Client: My target is an HPt domain-containing protein from unclassified Acidobacteriota, possibly just one domain of it: MAKNFIDLEELLERTENDRELMRDLLTIFKEEFPQRHQALREAVKSVNATQVVMEAHALKGMLSNLAAVEAATAVGELERLGRKNETSKFLESLSRFEAIAKELSRQVEACMAEVSG

My starting binder is this nanobody: EVQLVESGGGLVQPGGSLTLSCAASGFTFRMYRMAWYRQAPGKKRELVAFIDIRGKTNYMDSVKGRFTISRDNAKNSVYLQMNSLRAEDTAVYYCAAKGLPEPEDSWGQGTLVTVSS

In silico complex, binder last:
């Protein structure tokens, strides 16, 4: 059984079953996530804690708006690590986030197909 | 870090016009509902105008037909066009960002609008 990283029922409830709004949020995620993800990767690679905090915070907000709580929590760990300057843990934390984000991205595509009908 | 910077306030005569601007950074602007609030001396901060991610607007009754909120997602900016200004519109005006499911609590320093003869 595949784990759902986007809580579609919660997202429908929060948007009051406004499928057009849901589609717009998912579309914005698809358009914005790659740039933010790449920026986070570069910040981790350069061991730039300040930039990790900034990019992780932006991603956490984006993911929370999609009711993607587990992904938001995972990237929120990177934000926490950056604020505490625990940079030796960046790569492990990033890897955990990226595994979730990969599956989330597949699920977003499925959700977009469903709400388009 | 999240920043909201308001500008465009000033002294204006009754019946005059002003355009307020709010420049946003540190978050994914397109995914947030944006609002203008105002606070007159000794009064509670009140919602003036609201614009959602689809561009739909709402206004408090006393400003309907006189104020127009708009957003420019390419410039990460929100605007308030204020026409037919009255003494009662005198206040510090604040820009705010509201995410789903919960509003963000980020406020700028505000911009003072004084409507005086």

What does the site look like?

Consultant: It is mostly helical. The target's Leu21, Leu25, Ile28, Met62 and Leu66 form a hydrophobic patch, bordered by its acidic Asp18, Asp24, Glu31 and Glu32. The nanobody's CDR1 and CDR2 loops cover this area, while CDR3 reaches the target's Arg14 and Asn65. Numbering runs sequentially along each chain, without an antibody scheme. Nothing here is measured: the structures and the effects on binding are all a model's predictions.

Client: What happens if the binder's Met31, in CDR1, goes to Leu?

Consultant: The predicted effect is negative relative to the parent, meaning the best design so far. Met31 rests against the target's Leu25, Ile28, Met62 and Leu66. The mutant has no reliable pose, so its contacts are unknown. Leucine is also hydrophobic, but its shorter, branched chain may fit less well. Met31 stays.

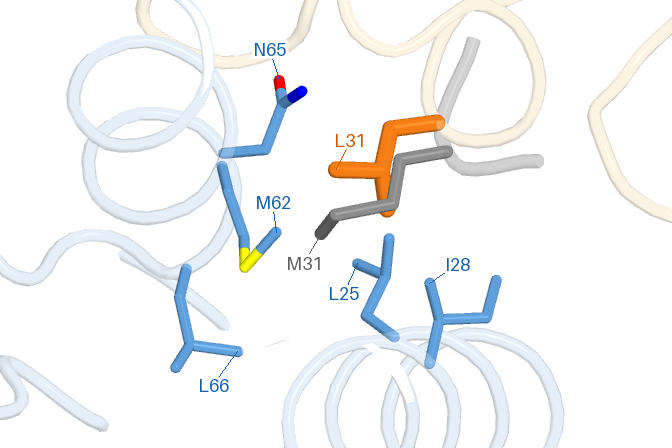
Met31 to Leu, with the old side chain gray, the new one orange, and target Leu25, Ile28, Met62 and Leu66 blue. Dashes in these pictures mark polar contacts in a single prediction; the discussion ignores those that don't recur across predictions.

Client: And Met31 to Ile?

Consultant: That is also predicted to be negative, and again the binder cannot be placed with confidence. Isoleucine branches right beside the backbone. Together, these mutants suggest that the patch suits methionine's flexible, unbranched shape, and that hydrophobicity alone is not enough.

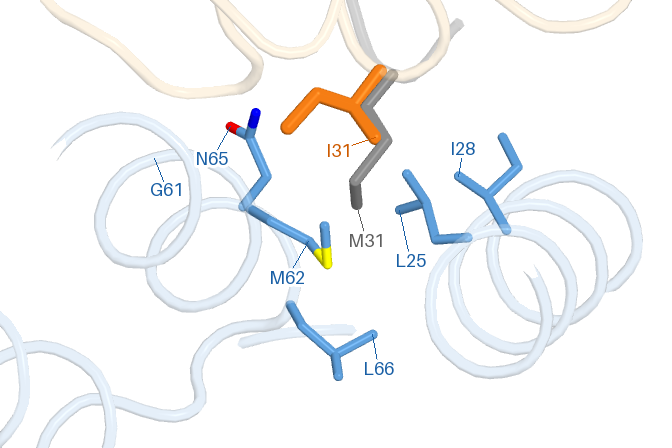
Met31 to Ile, among target Leu25, Ile28, Met62 and Leu66.

Client: What about its CDR1 neighbor, Arg30 to Ile?

Consultant: The predicted effect is negative. Arg30 lies along the target's Ile28 and forms salt bridges with its Glu31 and Glu32. Isoleucine has no charge to offer those acids, a likely cost, although the mutant's pose is too uncertain to inspect. The parent stands.

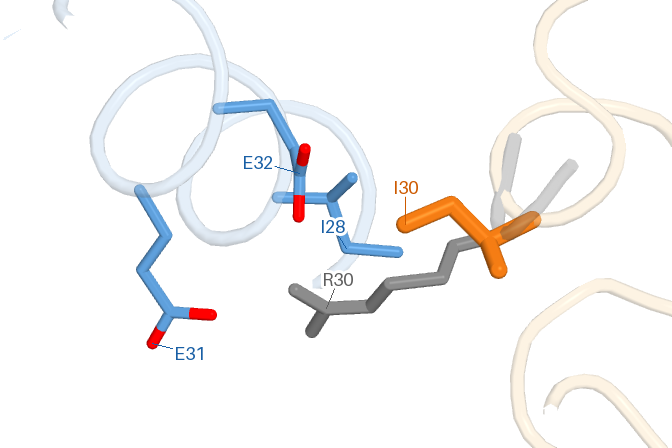
Arg30 to Ile, beside target Ile28, Glu31 and Glu32.

Client: How does Arg30 to Asn fare?

Consultant: It has a strongly negative predicted effect, with no dependable pose. Asparagine is polar but short and neutral, so it probably gives up both the charge pairing with the target's glutamates and the long stem that covers Ile28. Arg30 is kept.

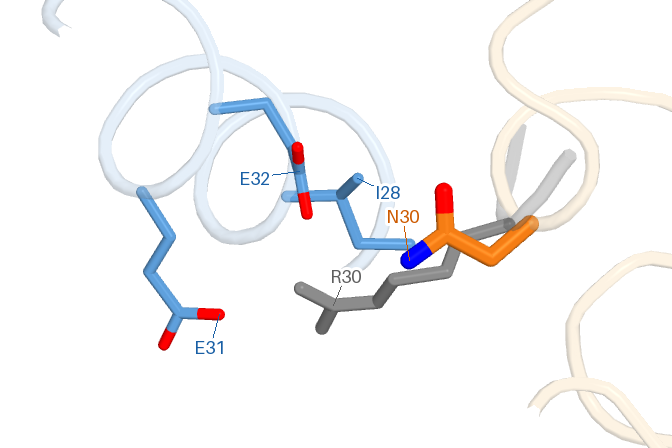
Arg30 to Asn, beside target Ile28, Glu31 and Glu32.

Client: In CDR3, what does Pro101 to Phe do?

Consultant: The predicted effect is positive, and this mutant becomes the parent. Proline meets only the target's Arg14, whereas the phenyl ring also reaches Leu11, Asn65, Leu66 and Ala67. Elsewhere, binder Met31 gains contact with target Asn65, binder Tyr32 hydrogen-bonds to that same residue, and binder Leu100 settles against target Leu25. The ring plausibly fills a largely nonpolar space and helps seat the nearby loops.

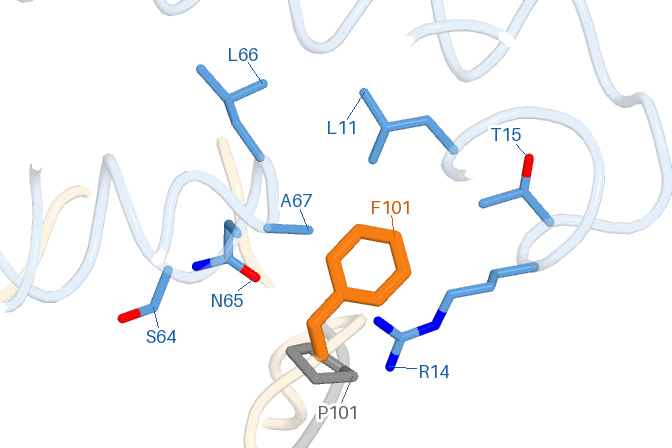
Pro101 to Phe, with target Leu11, Arg14, Asn65, Leu66 and Ala67.

Client: And next to it, Leu100 to Ile?

Consultant: The prediction is about neutral, so Leu100 stays. Either residue touches the target's Leu25 and makes a backbone hydrogen bond to Asn65, which needs no particular side chain. Isoleucine adds target Leu21, and binder Glu1 gains a backbone hydrogen bond to target His57, without evident benefit.

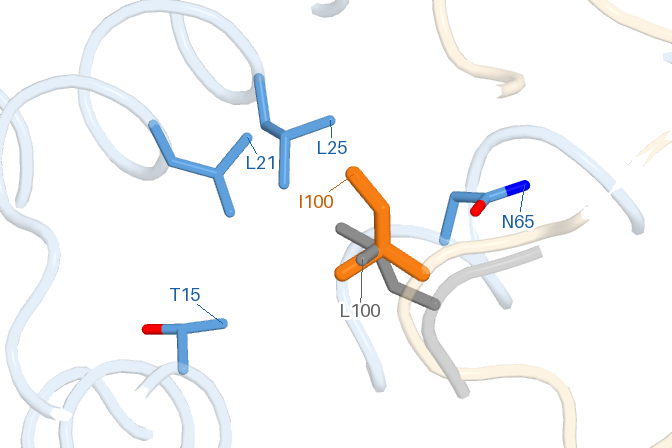
Leu100 to Ile, with target Thr15, Leu21, Leu25 and Asn65.

Client: Back in CDR1, what about Gly26 to Tyr?

Consultant: Here the predicted effect is positive, and Tyr26 is carried forward. Glycine only grazes the target's His57 and Ala58, while tyrosine lies against Met54. Binder Phe27 also gains a backbone hydrogen bond to target Arg36, though binder Thr28 loses contact with target Glu32. Aromatic rings pair well with methionine, so the gain may come from extending the interface onto it.

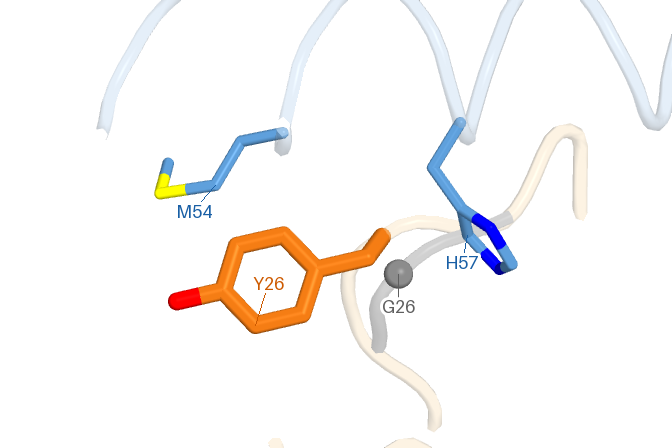
Gly26 to Tyr, near target Met54 and His57.

Client: What does Ile53 to Leu do in CDR2?

Consultant: Its predicted effect is essentially neutral. Isoleucine contacts the target's Leu21 and Leu25, and leucine keeps only Leu25. This edge of the hydrophobic patch seems to tolerate a small change of shape. The parent retains Ile53.

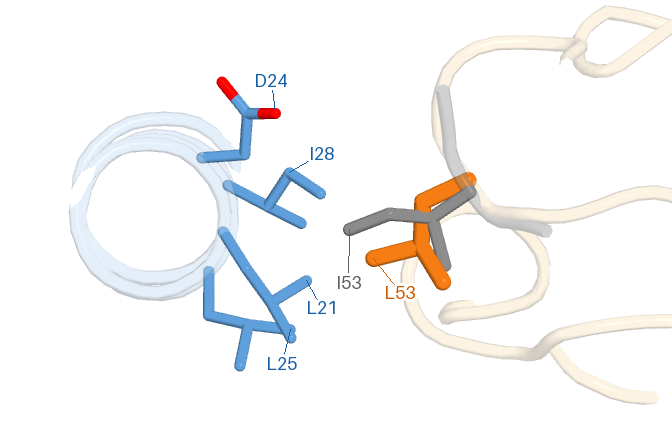
Ile53 to Leu, with target Leu21, Asp24, Leu25 and Ile28.

Client: Suppose the mutation is Phe101 to Gln.

Consultant: The predicted effect is negative. In the parent, the ring sits among the target's Leu11, Arg14, Thr15, Asn65, Leu66 and Ala67. Glutamine holds only Arg14, and the return of binder Thr28 to target Glu32 does not compensate. A flexible polar amide appears a poor substitute for a broad nonpolar face, so Phe101 remains.

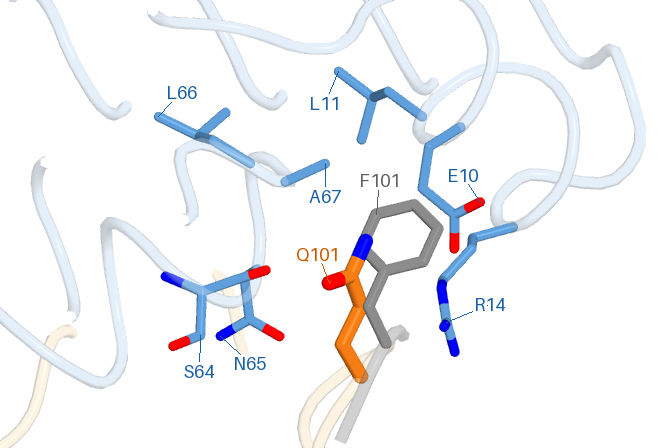
Phe101 to Gln, with target Leu11, Arg14, Asn65, Leu66 and Ala67.

Client: How about Phe27 to Met, in CDR1?

Consultant: The prediction is positive, making this mutant the new parent. Phe27 has a backbone hydrogen bond to the target's Arg36, whereas methionine merely brushes Arg36 and Ala58. Those contacts do not explain the improvement.

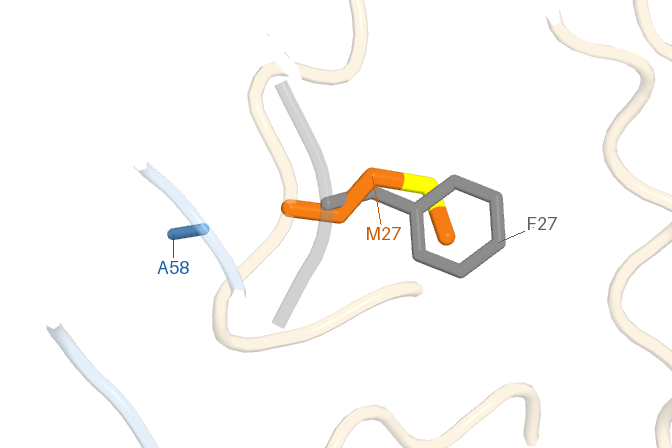
Phe27 to Met, near target Ala58.

Client: What follows from Gly99 to Asp, in CDR3?

Consultant: A negative predicted effect, so glycine stays. Either residue only skims the target's Asn65, but other contacts shift. Binder Leu100 loses its backbone hydrogen bond to Asn65, Met31 loses target Phe29, and Phe101 trades target Leu11 for Leu25, while Arg30 gains packing against target Glu32. Glycine's backbone freedom may be what lets CDR3 sit as it does.

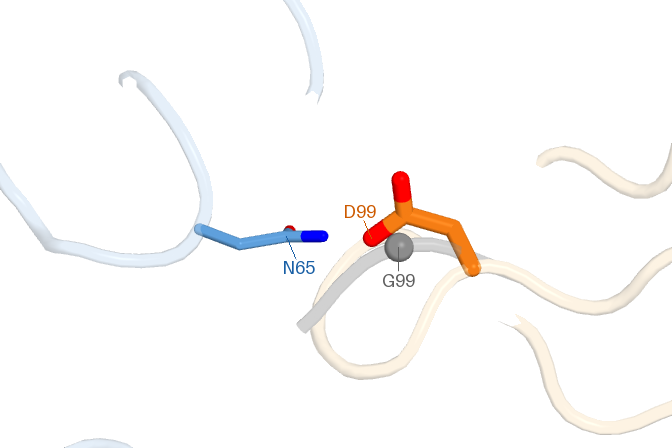
Gly99 to Asp, beside target Asn65.

Client: And Tyr26 to Gly, on the current parent?

Consultant: The predicted effect is strongly negative. The contact with the target's Met54 disappears, leaving only a glancing approach to His57 and Ala58, although binder Thr28 regains target Glu32. This reversal supports the value of Tyr26 with Met27 now beside it, and tyrosine is kept.

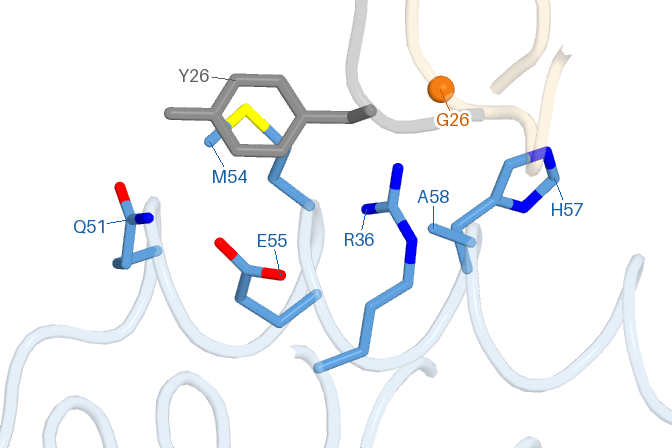
Tyr26 to Gly, with target Met54, His57 and Ala58.

Client: What about Tyr32 to Asn, also in CDR1?

Consultant: That comes out negative in the prediction. Tyr32 now only lightly touches the target's Gly61 and Asn65, and asparagine makes no lasting contact. Binder Met31 loses target Asn65, while Phe101 loses target Leu66 and Ala67 but gains a backbone hydrogen bond to Asn65. Tyrosine may brace these binder residues, and it stays.

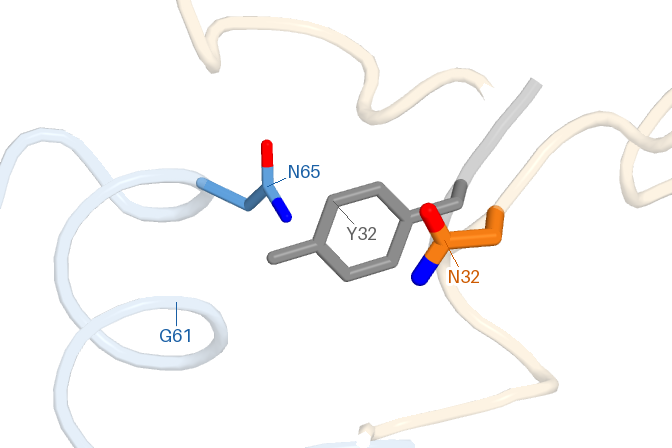
Tyr32 to Asn, near target Gly61 and Asn65.

Client: How does Met31 to Tyr turn out?

Consultant: The predicted effect is large and negative. Met31 nestles among the target's Leu25, Ile28, Phe29, Met62 and Asn65. Tyrosine keeps most of these and hydrogen-bonds to the Leu25 backbone, but loses Phe29. In the binder's CDR3, Leu100 loses its bond to target Asn65, and Phe101 leaves target Leu66 and Ala67. The ring is probably too bulky to let both loops settle. Methionine is retained.

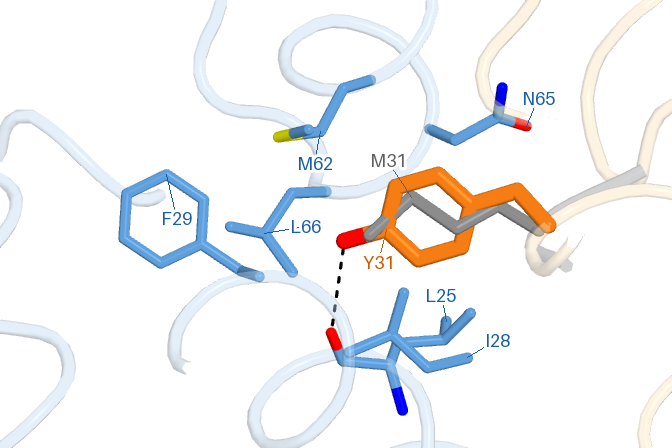
Met31 to Tyr, among target Leu25, Ile28, Phe29, Met62 and Asn65.

Client: And Tyr26 to Arg?

Consultant: It is predicted to be negative, leaving the parent unchanged. Arginine still lies against the target's Met54, so the contacts alone do not account for the difference. A flat, rigid ring may cover methionine better than a mobile, charged chain does.

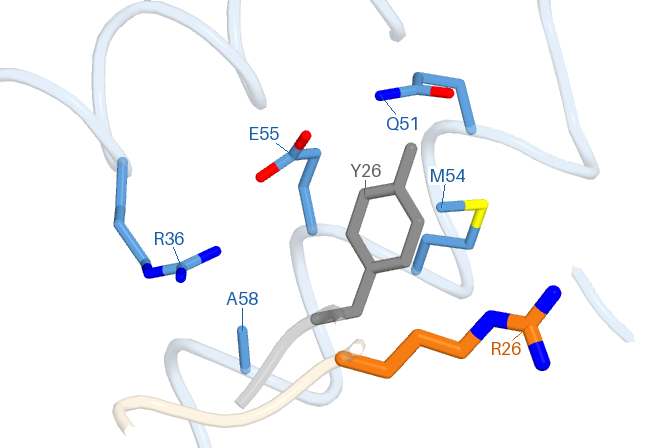
Tyr26 to Arg, with target Arg36, Met54 and Glu55.

Client: What does Phe101 to Trp give?

Consultant: A negative predicted effect. Tryptophan reaches the same target residues as phenylalanine, namely Leu11, Arg14, Thr15, Asn65, Leu66 and Ala67, so no lost partner explains it. Perhaps the larger ring fits the space less comfortably. Phe101 stays.

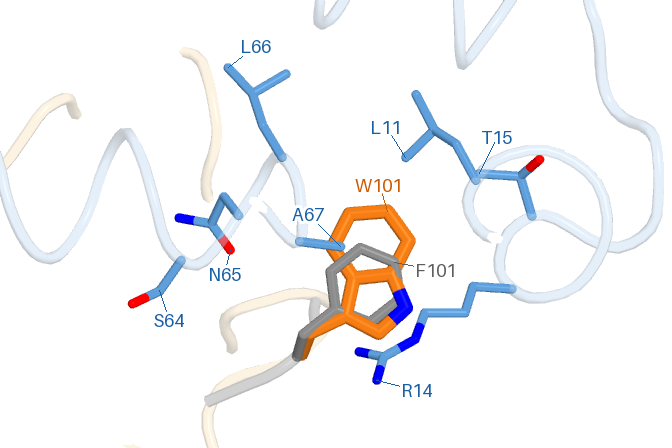
Phe101 to Trp, with target Leu11, Arg14, Thr15, Asn65, Leu66 and Ala67.

Client: What about Arg30 to Ser?

Consultant: The prediction is strongly negative, and arginine remains. Serine still touches the target's Ile28 and hydrogen-bonds to Glu32, but the salt bridges to Glu31 and Glu32 are gone. Since isoleucine, asparagine and serine all fall short, a positive charge on a long side chain is probably what matters here.

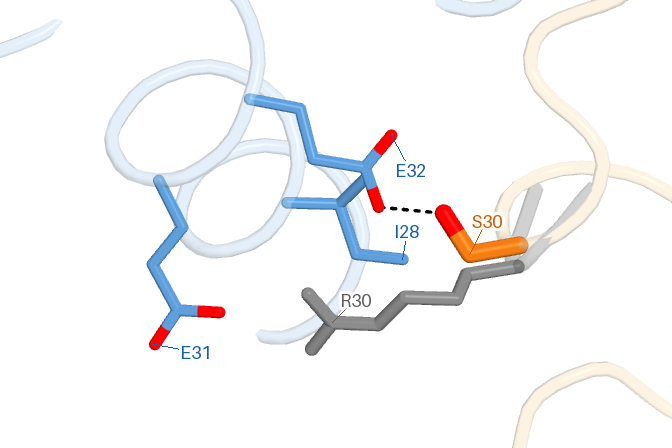
Arg30 to Ser, beside target Ile28, Glu31 and Glu32.

Client: And Tyr32 to Arg?

Consultant: The predicted effect is negative. Tyrosine grazes the target's Gly61 and Asn65, and arginine grazes only Asn65. Such faint contacts explain little, but the result agrees with the asparagine mutant in suggesting a supporting role for the ring. Tyr32 is kept.

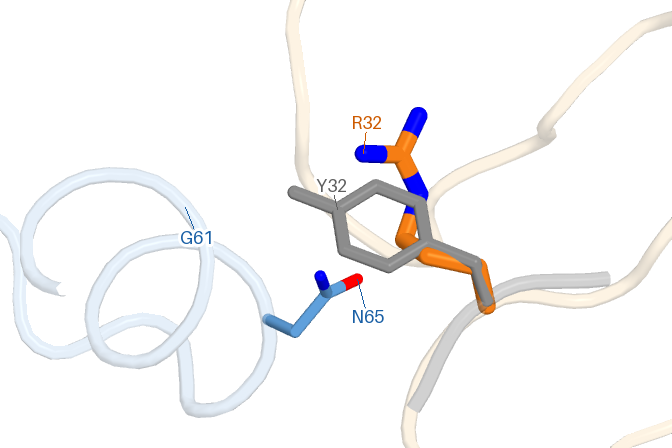
Tyr32 to Arg, near target Gly61 and Asn65.

Client: How does Leu100 to Phe compare with the parent?

Consultant: The predicted effect is roughly neutral, so it is not adopted. Phenylalanine keeps the contact with the target's Leu25 and the backbone hydrogen bond to Asn65, and adds Leu21. Binder Thr28 picks up target Glu32, but Ile53 loses target Leu21 and Arg54 loses its salt bridge to target Asp18. The gains and losses may cancel.

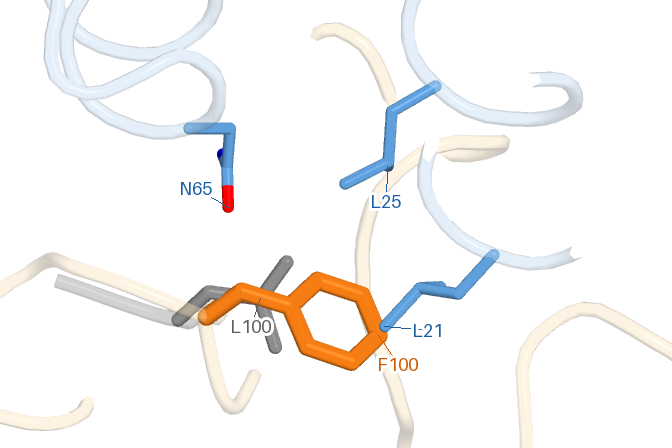
Leu100 to Phe, with target Leu21, Leu25 and Asn65.

Client: Which design is best overall?

Consultant: The one carrying Gly26 to Tyr, Phe27 to Met and Pro101 to Phe. It is predicted to be far better than the start, with a confidently modelled interface. Its sequence is: EVQLVESGGGLVQPGGSLTLSCAASYMTFRMYRMAWYRQAPGKKRELVAFIDIRGKTNYMDSVKGRFTISRDNAKNSVYLQMNSLRAEDTAVYYCAAKGLFEPEDSWGQGTLVTVSS

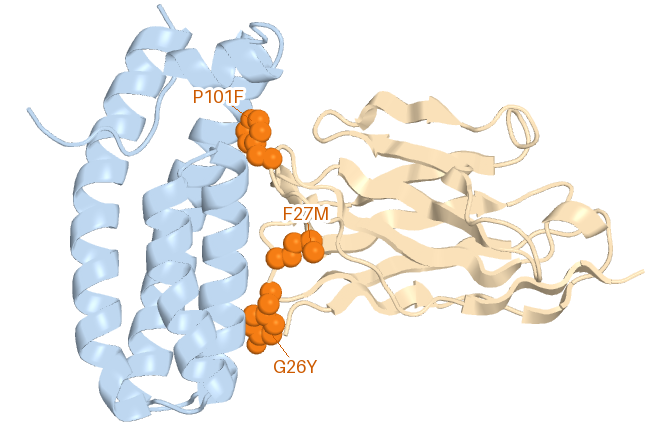
The final complex, with the target pale blue, the binder pale orange, and side chains that differ from the start as orange spheres.

Client: So what does this target want from a binder?

Consultant: The predictions favor a closely fitted hydrophobic center with charged partners around it. On the binder, that means a flexible methionine at 31 for the patch around target Leu25, Ile28 and Met62, a phenylalanine at 101 between target Leu11, Arg14 and Leu66, and a tyrosine at 26 over target Met54. They also favor arginine at 30, facing target Glu31 and Glu32. Binder Arg54 pairs with target Asp18 and Asp24 in the final model, though no mutant tests it.

In support, the predictions favor the binder's Gly99, Tyr32 and Met27, which hardly touch the target. Positions 53 and 100 tolerate the hydrophobic swaps tried, with the backbone of 100 still bonding to target Asn65. What they disfavor is removing the charge at 30, branching or a bulky ring at 31, a polar or oversized residue at 101, aspartate at 99, and losing the ring at 26 or 32.